# Nanobody mutations against an AraC-type helix-turn-helix domain

The target is the DNA-binding helix-turn-helix domain of an AraC-type transcriptional regulator from Synechococcaceae.

Target sequence: MQIIVKVREYFGLHFQESIDLSQLPALLGISQDCLDLSFMQARGISLSQALQEFRLNKLFAALTDQPRQGLGHAIEACGLSQTKGVVAQFEHAFGIEMPLFMLTCRRAADDRLFRQDHPNSDALVLPT

Starting nanobody, numbered sequentially along the chain: EVQLVESGGGLVQAGGSLRLSCVASGITFGNYFMAWYRQPPGNERDWVATIFIGIIRYADSVKGRFTVSRDNAKNTLYLQMNSLEPEDTATYYCWDPERDIWGQGTLVTVSS

Structure prediction before any mutation:
Amino acid sequence: MQIIVKVREYFGLHFQESIDLSQLPALLGISQDCLDLSFMQARGISLSQALQEFRLNKLFAALTDQPRQGLGHAIEACGLSQTKGVVAQFEHAFGIEMPLFMLTCRRAADDRLFRQDHPNSDALVLPT
Amino acid sequence: EVQLVESGGGLVQAGGSLRLSCVASGITFGNYFMAWYRQPPGNERDWVATIFIGIIRYADSVKGRFTVSRDNAKNTLYLQMNSLEPEDTATYYCWDPERDIWGQGTLVTVSS
Repeated sequence: MQIIVKVREYFGLHFQESIDLSQLPALLGISQDCLDLSFMQARGISLSQALQEFRLNKLFAALTDQPRQGLGHAIEACGLSQTKGVVAQFEHAFGIEMPLFMLTCRRAADDRLFRQDHPNSDALVLPT
Repeated sequence: EVQLVESGGGLVQAGGSLRLSCVASGITFGNYFMAWYRQPPGNERDWVATIFIGIIRYADSVKGRFTVSRDNAKNTLYLQMNSLEPEDTATYYCWDPERDIWGQGTLVTVSS
């Protein structure tokens, strides 16, 4: 869908900044109702939910890529500093407790470094 | 280019079982995060299950009845659903957040 692609591109360029979703229809040359209906039909979620999911996906990637960065720093870098309950929203979206997620990411990163230094050793066994 | 395709949905009576599949193309599964979601008619999508590296988690409403697994050689994620209830009626989606892609969904209808 061309509208969905344009919205995703806009989010990709601007997600770290404040986004006024009320201005997006004018930028795309369509009505608010058309944008909302097209997005709900294509994605099954509202535009506001789609922006929030986009930012949460970026937070996921940031934490998996740099698992030892501060959580607050990662949240701010993803445009989520003004969002209430970011941790709870993350846990709902990904189905895993934030402390366990971050610990798992850190242990996986440590296991990669351990294997690089000890190539004949057994891997770390991650807890359940 | 990159696609997720769900299958295995259908009409089943309460107490029955179904096994859903999510086949990935254009990517290779690994230890990356994958999840199952469902969207009941007229409602928002709800999380069902997550598999991330060695971690598996289930929503309380499905714990003990649903089992997630994956076959990396076939690039396939599975959801085994047992003891189905009418409230399990929904369109089921798999999700890859790294690439921000969803499948098209597969409808599961559980009749009483």

All structures and binding outcomes described here are computed, not measured.

## Trial 1: I55->V and D100->E

Together, I55->V in CDR2 and D100->E in CDR3 are predicted to strengthen binding. Binder V55 rests against target I96 and L100, as the isoleucine does. Binder D100 hydrogen-bonds to target N57, while the longer E100 lies against target F54 and N57 and forms a salt bridge with R8. That charge pair is a plausible source of the gain, but neither mutation is tested alone. Both enter the reference, the best design so far, on which each trial builds.

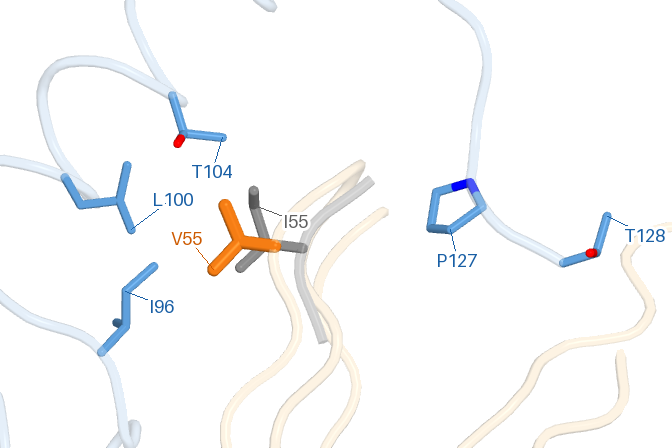
I55->V beside target I96, L100 and T104, with the old side chain gray, the new one orange and target residues blue. The close-ups each come from a single predicted structure, whose polar contacts are dashed; the text goes by what most predictions agree on, which may be fewer bonds.

## Trial 2: R57->M

R57->M in CDR2 is predicted to be very damaging. Binder R57 forms a salt bridge with target E97, and with methionine the nanobody cannot be placed reliably. Methionine is long but uncharged, so the missing charge pair is the likely cause. The reference keeps R57.

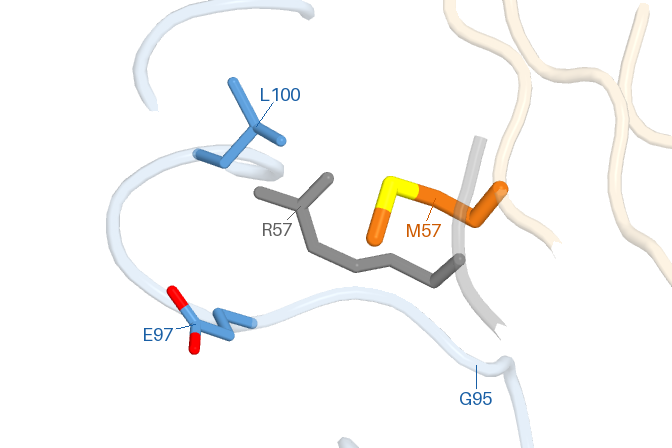
R57->M with target G95, E97 and L100.

## Trial 3: F33->V

With F33->V in CDR1, the modelled interaction gets much weaker. Binder F33 sits against the rings of target F60 and F94, whereas the valine variant has no dependable binding geometry. Valine is probably too short to fill this aromatic patch, and it is dropped.

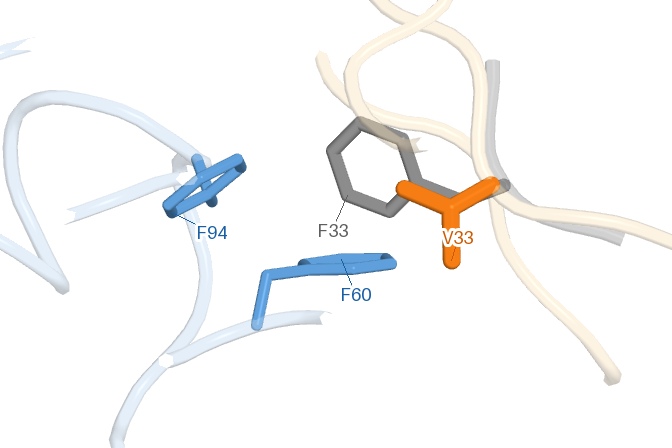
F33->V, laid onto the earlier design's pose, with target F60 and F94.

## Trial 4: F33->M

F33->M is computed to be unfavorable. Methionine retains the contacts with target F60 and F94 and also reaches F101. Elsewhere, binder Y32 meets target T64, and binder F52 meets target I96. The added contacts bring no net benefit, perhaps because a flexible chain fits between aromatic neighbors less well than a flat phenyl ring. F33 stays.

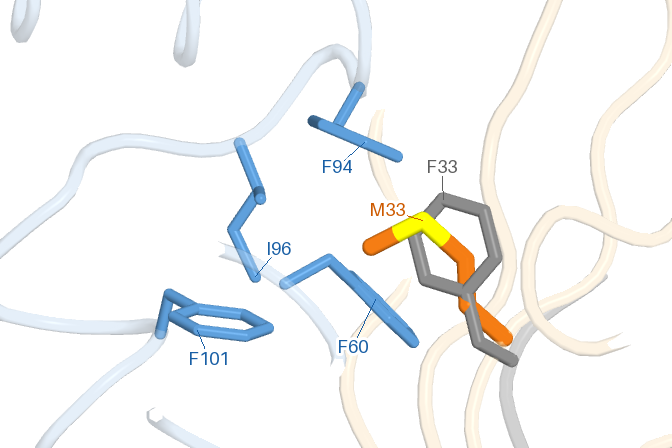
F33->M among target F60, F94, I96 and F101.

## Trial 5: T50->S

T50->S in CDR2 is expected to reduce affinity sharply. Binder T50 hydrogen-bonds to the backbone of target F94. Serine has a hydroxyl too, yet it gives no convincing complex. This suggests that threonine's methyl group matters, by orienting the hydroxyl or filling a small space. The reference is unchanged.

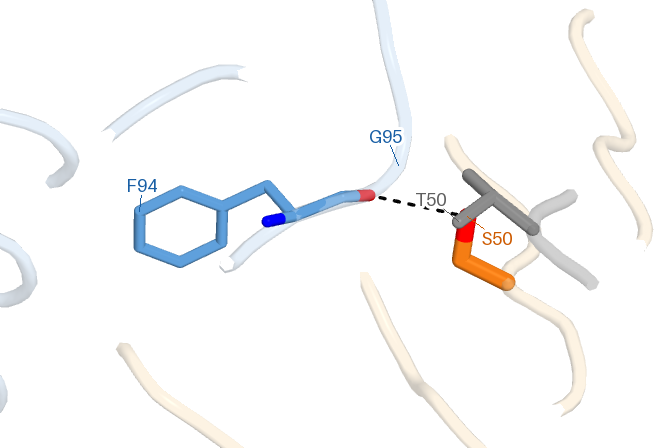
T50->S next to target F94 and G95.

## Trial 6: V55->M

V55->M is predicted to weaken binding greatly. Binder V55 touches target I96 and L100, while methionine leaves the nanobody's position uncertain. Both valine and isoleucine sit here in a defined interface, so the site may prefer a compact, beta-branched side chain to a long, flexible one. V55 is retained.

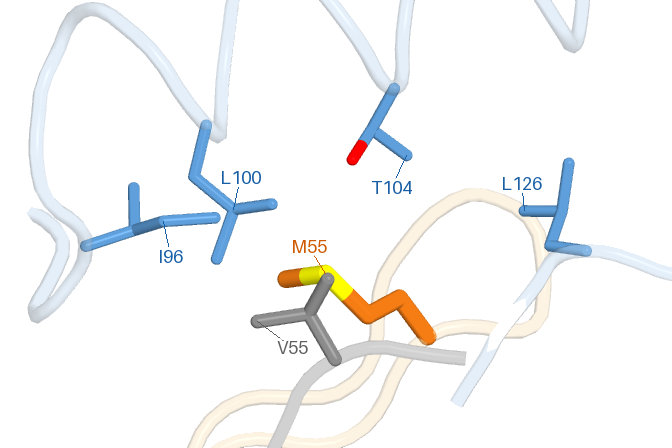
V55->M with target I96, L100 and T104.

## Trial 7: E98->K

The modelled interaction gets stronger with E98->K in CDR3. Binder E98 has no persistent target contact, and K98 only grazes target F60. So faint a contact hardly explains the gain, though reversing the charge could alter local electrostatics or the loop's shape. K98 joins the reference.

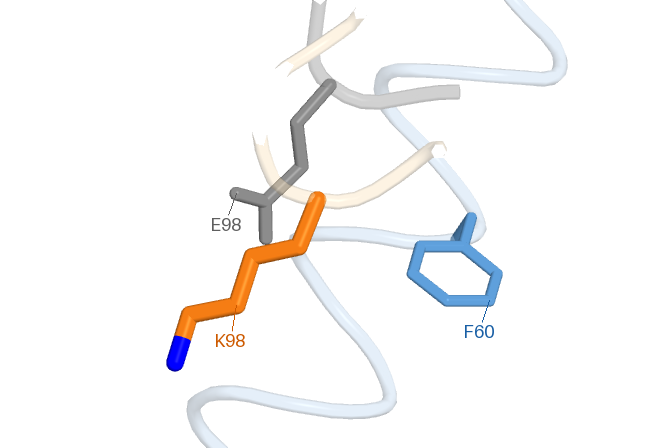
E98->K near target F60.

## Trial 8: F52->I

F52->I in CDR2 is computed to be highly unfavorable. Binder F52 lies against target F101, T104 and C105, and the isoleucine variant finds no reliable arrangement on the target. Hydrophobicity alone seems insufficient, as a shorter, branched side chain probably cannot cover this helical surface the way a ring does. F52 remains.

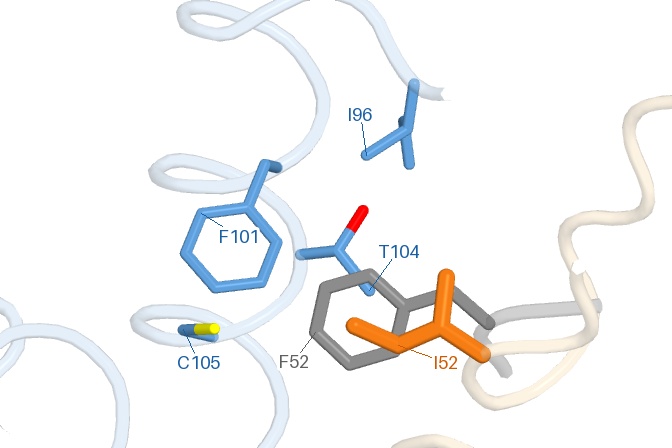
F52->I facing target I96, F101, T104 and C105.

## Trial 9: T50->Y

A large loss of affinity is expected from T50->Y. The threonine's hydrogen bond to the backbone of target F94 gives way to a complex too uncertain to interpret. Tyrosine is probably too bulky so close to the target's main chain. Taken with serine, it suggests that the hydroxyl needs threonine's particular shape. The reference keeps T50.

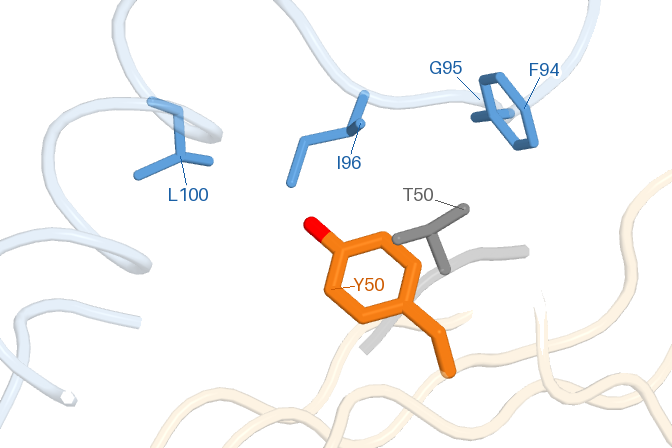
T50->Y with target F94, G95, I96 and L100.

## Trial 10: Y32->P and E100->Q

Combining Y32->P in CDR1 with E100->Q is predicted to weaken binding. Neither tyrosine nor proline at binder position 32 holds a target contact. In the current reference, binder E100 only brushes target R8, N57 and K58, while Q100 settles against N57. The cost could come from removing a negative charge near basic residues or from proline constraining CDR1, and this trial cannot separate the two. Neither mutation is kept.

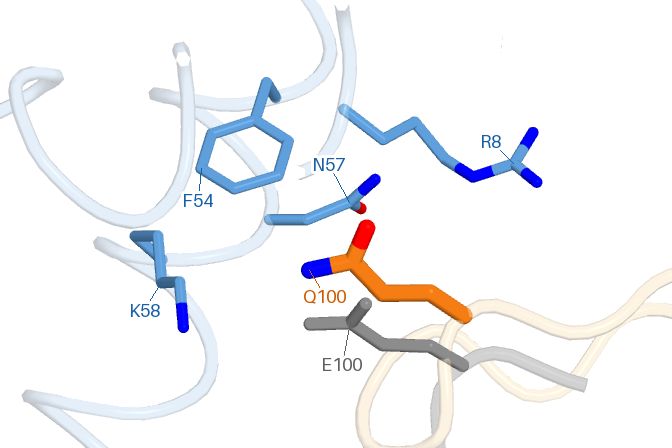
E100->Q with target R8, F54, N57 and K58.

## Trial 11: F33->W

F33->W is predicted to be severely damaging. Tryptophan preserves the contacts with target F60 and F94 and adds a hydrogen bond to the F94 backbone, but binder R45 now lies close to target R43. The larger ring may shift the nanobody and bring these like charges together. Phenylalanine appears to fit better than any replacement tried, and it stays.

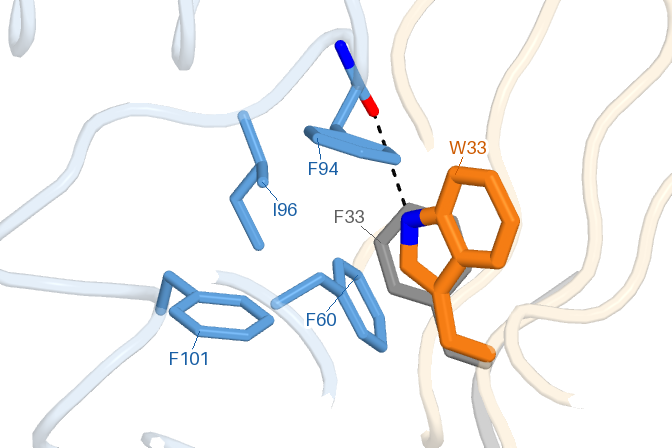
F33->W among target F60, F94, I96 and F101.

## Trial 12: E100->Q

On its own, E100->Q is computed to be unfavorable. Glutamine again rests on target N57, replacing glutamate's light contacts with target R8, N57 and K58. The side chains are similar in size, which points to the negative charge as the useful feature. This mutation could account for the loss in trial 10, leaving the effect of Y32->P unresolved. E100 is retained.

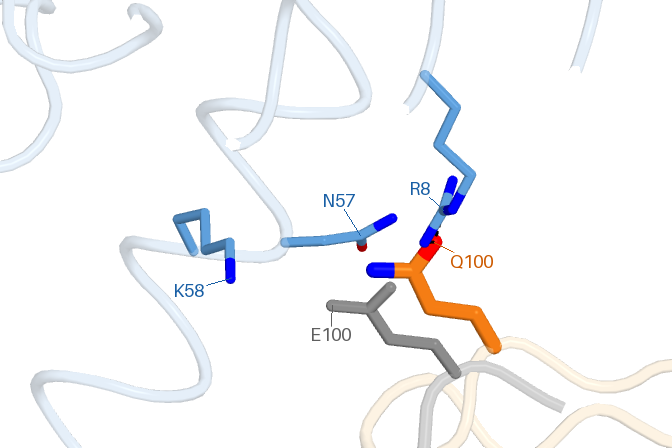
E100->Q beside target R8, N57 and K58.

## Trial 13: F52->H

The modelled interaction gets weaker with F52->H. Histidine keeps target F101 and T104 as neighbors, trades C105 for I96 and hydrogen-bonds to T104. Binder W47 gains contact with target F94, but binder P97 loses it, and binder I53 separates from target A108. A smaller, more polar ring seems to be only a partial substitute on this largely nonpolar surface. F52 stays in the reference.

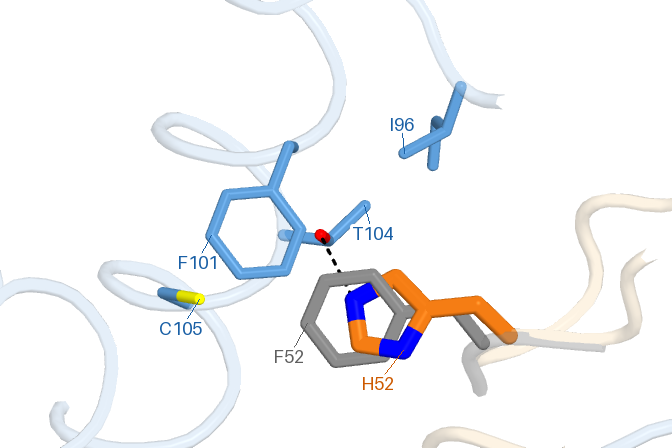
F52->H with target I96, F101, T104 and C105.

## Trial 14: Y32->E

Y32->E is predicted to be advantageous. Binder position 32 has no lasting contact with the target before or after, so contacts do not explain the result. Longer-range electrostatics or an effect on CDR1 conformation is possible. E32 is carried forward.

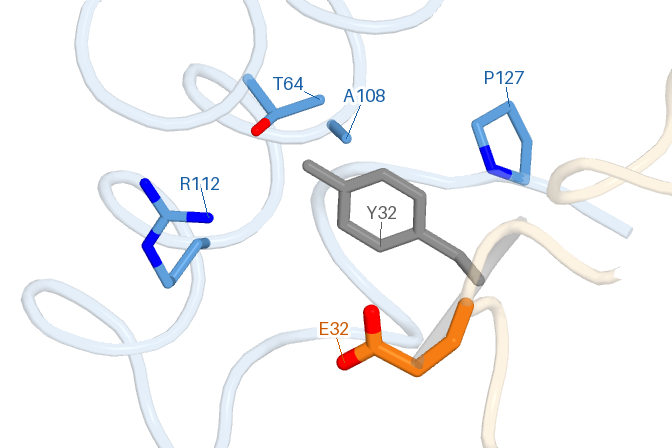
Y32->E with target T64, A108, R112 and P127.

## Trial 15: R57->G

R57->G is expected to reduce affinity greatly. Binder R57 both lies against target E97 and pairs with its charge. Glycine can do neither, and no trustworthy complex emerges. Since methionine also fares badly, the positive charge is probably what this position needs. R57 remains.

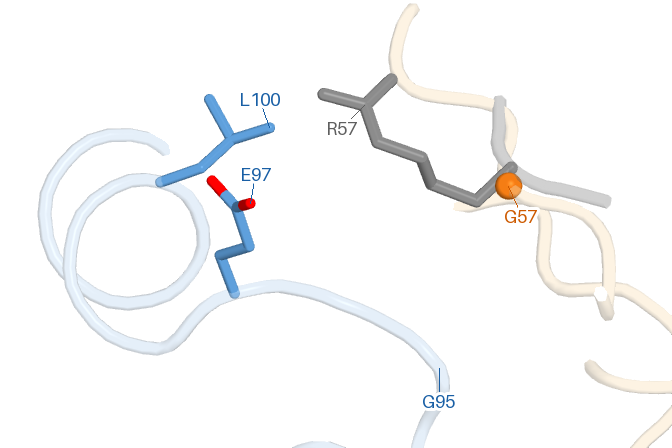
R57->G near target G95, E97 and L100.

## Trial 16: I53->F

I53->F in CDR2 is expected to enhance affinity. Binder I53 touches target T104 and A108, and phenylalanine keeps both while extending to R107 and D111. The larger ring likely helps by covering more of this helix face. F53 enters the reference.

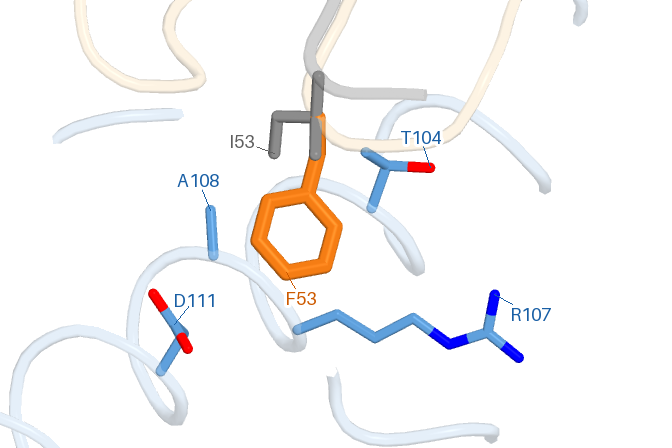
I53->F against target T104, R107, A108 and D111.

## Y32->E, I53->F, I55->V, E98->K and D100->E together

The best design overall carries these mutations. It is predicted to bind far more strongly than the starting nanobody, and its interface is modelled with confidence.

Final sequence: EVQLVESGGGLVQAGGSLRLSCVASGITFGNEFMAWYRQPPGNERDWVATIFFGVIRYADSVKGRFTVSRDNAKNTLYLQMNSLEPEDTATYYCWDPKREIWGQGTLVTVSS

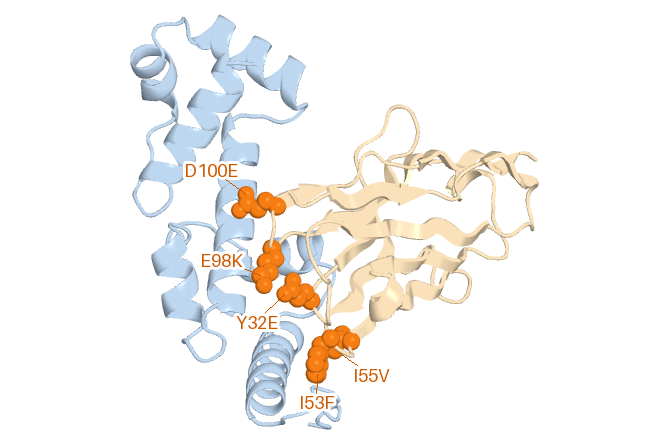
The final complex, with the target pale blue, the binder pale orange and side chains that differ from the start as orange spheres.

## What the target wants from a binder

The predictions favor a binder that covers the target's aromatic patch at F60 and F94, the G95 to E97 loop, and the helix from L100 to D111. Binder F33, W95 and P97 cover the patch. Binder Y37 and T50 hydrogen-bond to the backbone of target A93 and F94, respectively, and binder W47 lies on target G95. Binder Y37, W47, W95 and P97 are never mutated, so their tolerance is unknown.

At the center, the predictions favor phenylalanine at binder positions 33 and 52, threonine at 50, a compact branched residue at 55, and arginine at 57 opposite target E97. Toward the edges, they favor phenylalanine at binder position 53 along the helix and glutamate at 100 near target R8 and K58. Binder E32 and K98 are also favored, without a clear explanation from contacts.

The predictions argue against resizing binder F33 or T50, making F52 aliphatic or polar, placing methionine at 55, and removing the charge of R57 or E100. Extra contacts alone are a poor guide: M33, W33 and H52 each make new ones, and each is predicted to weaken binding.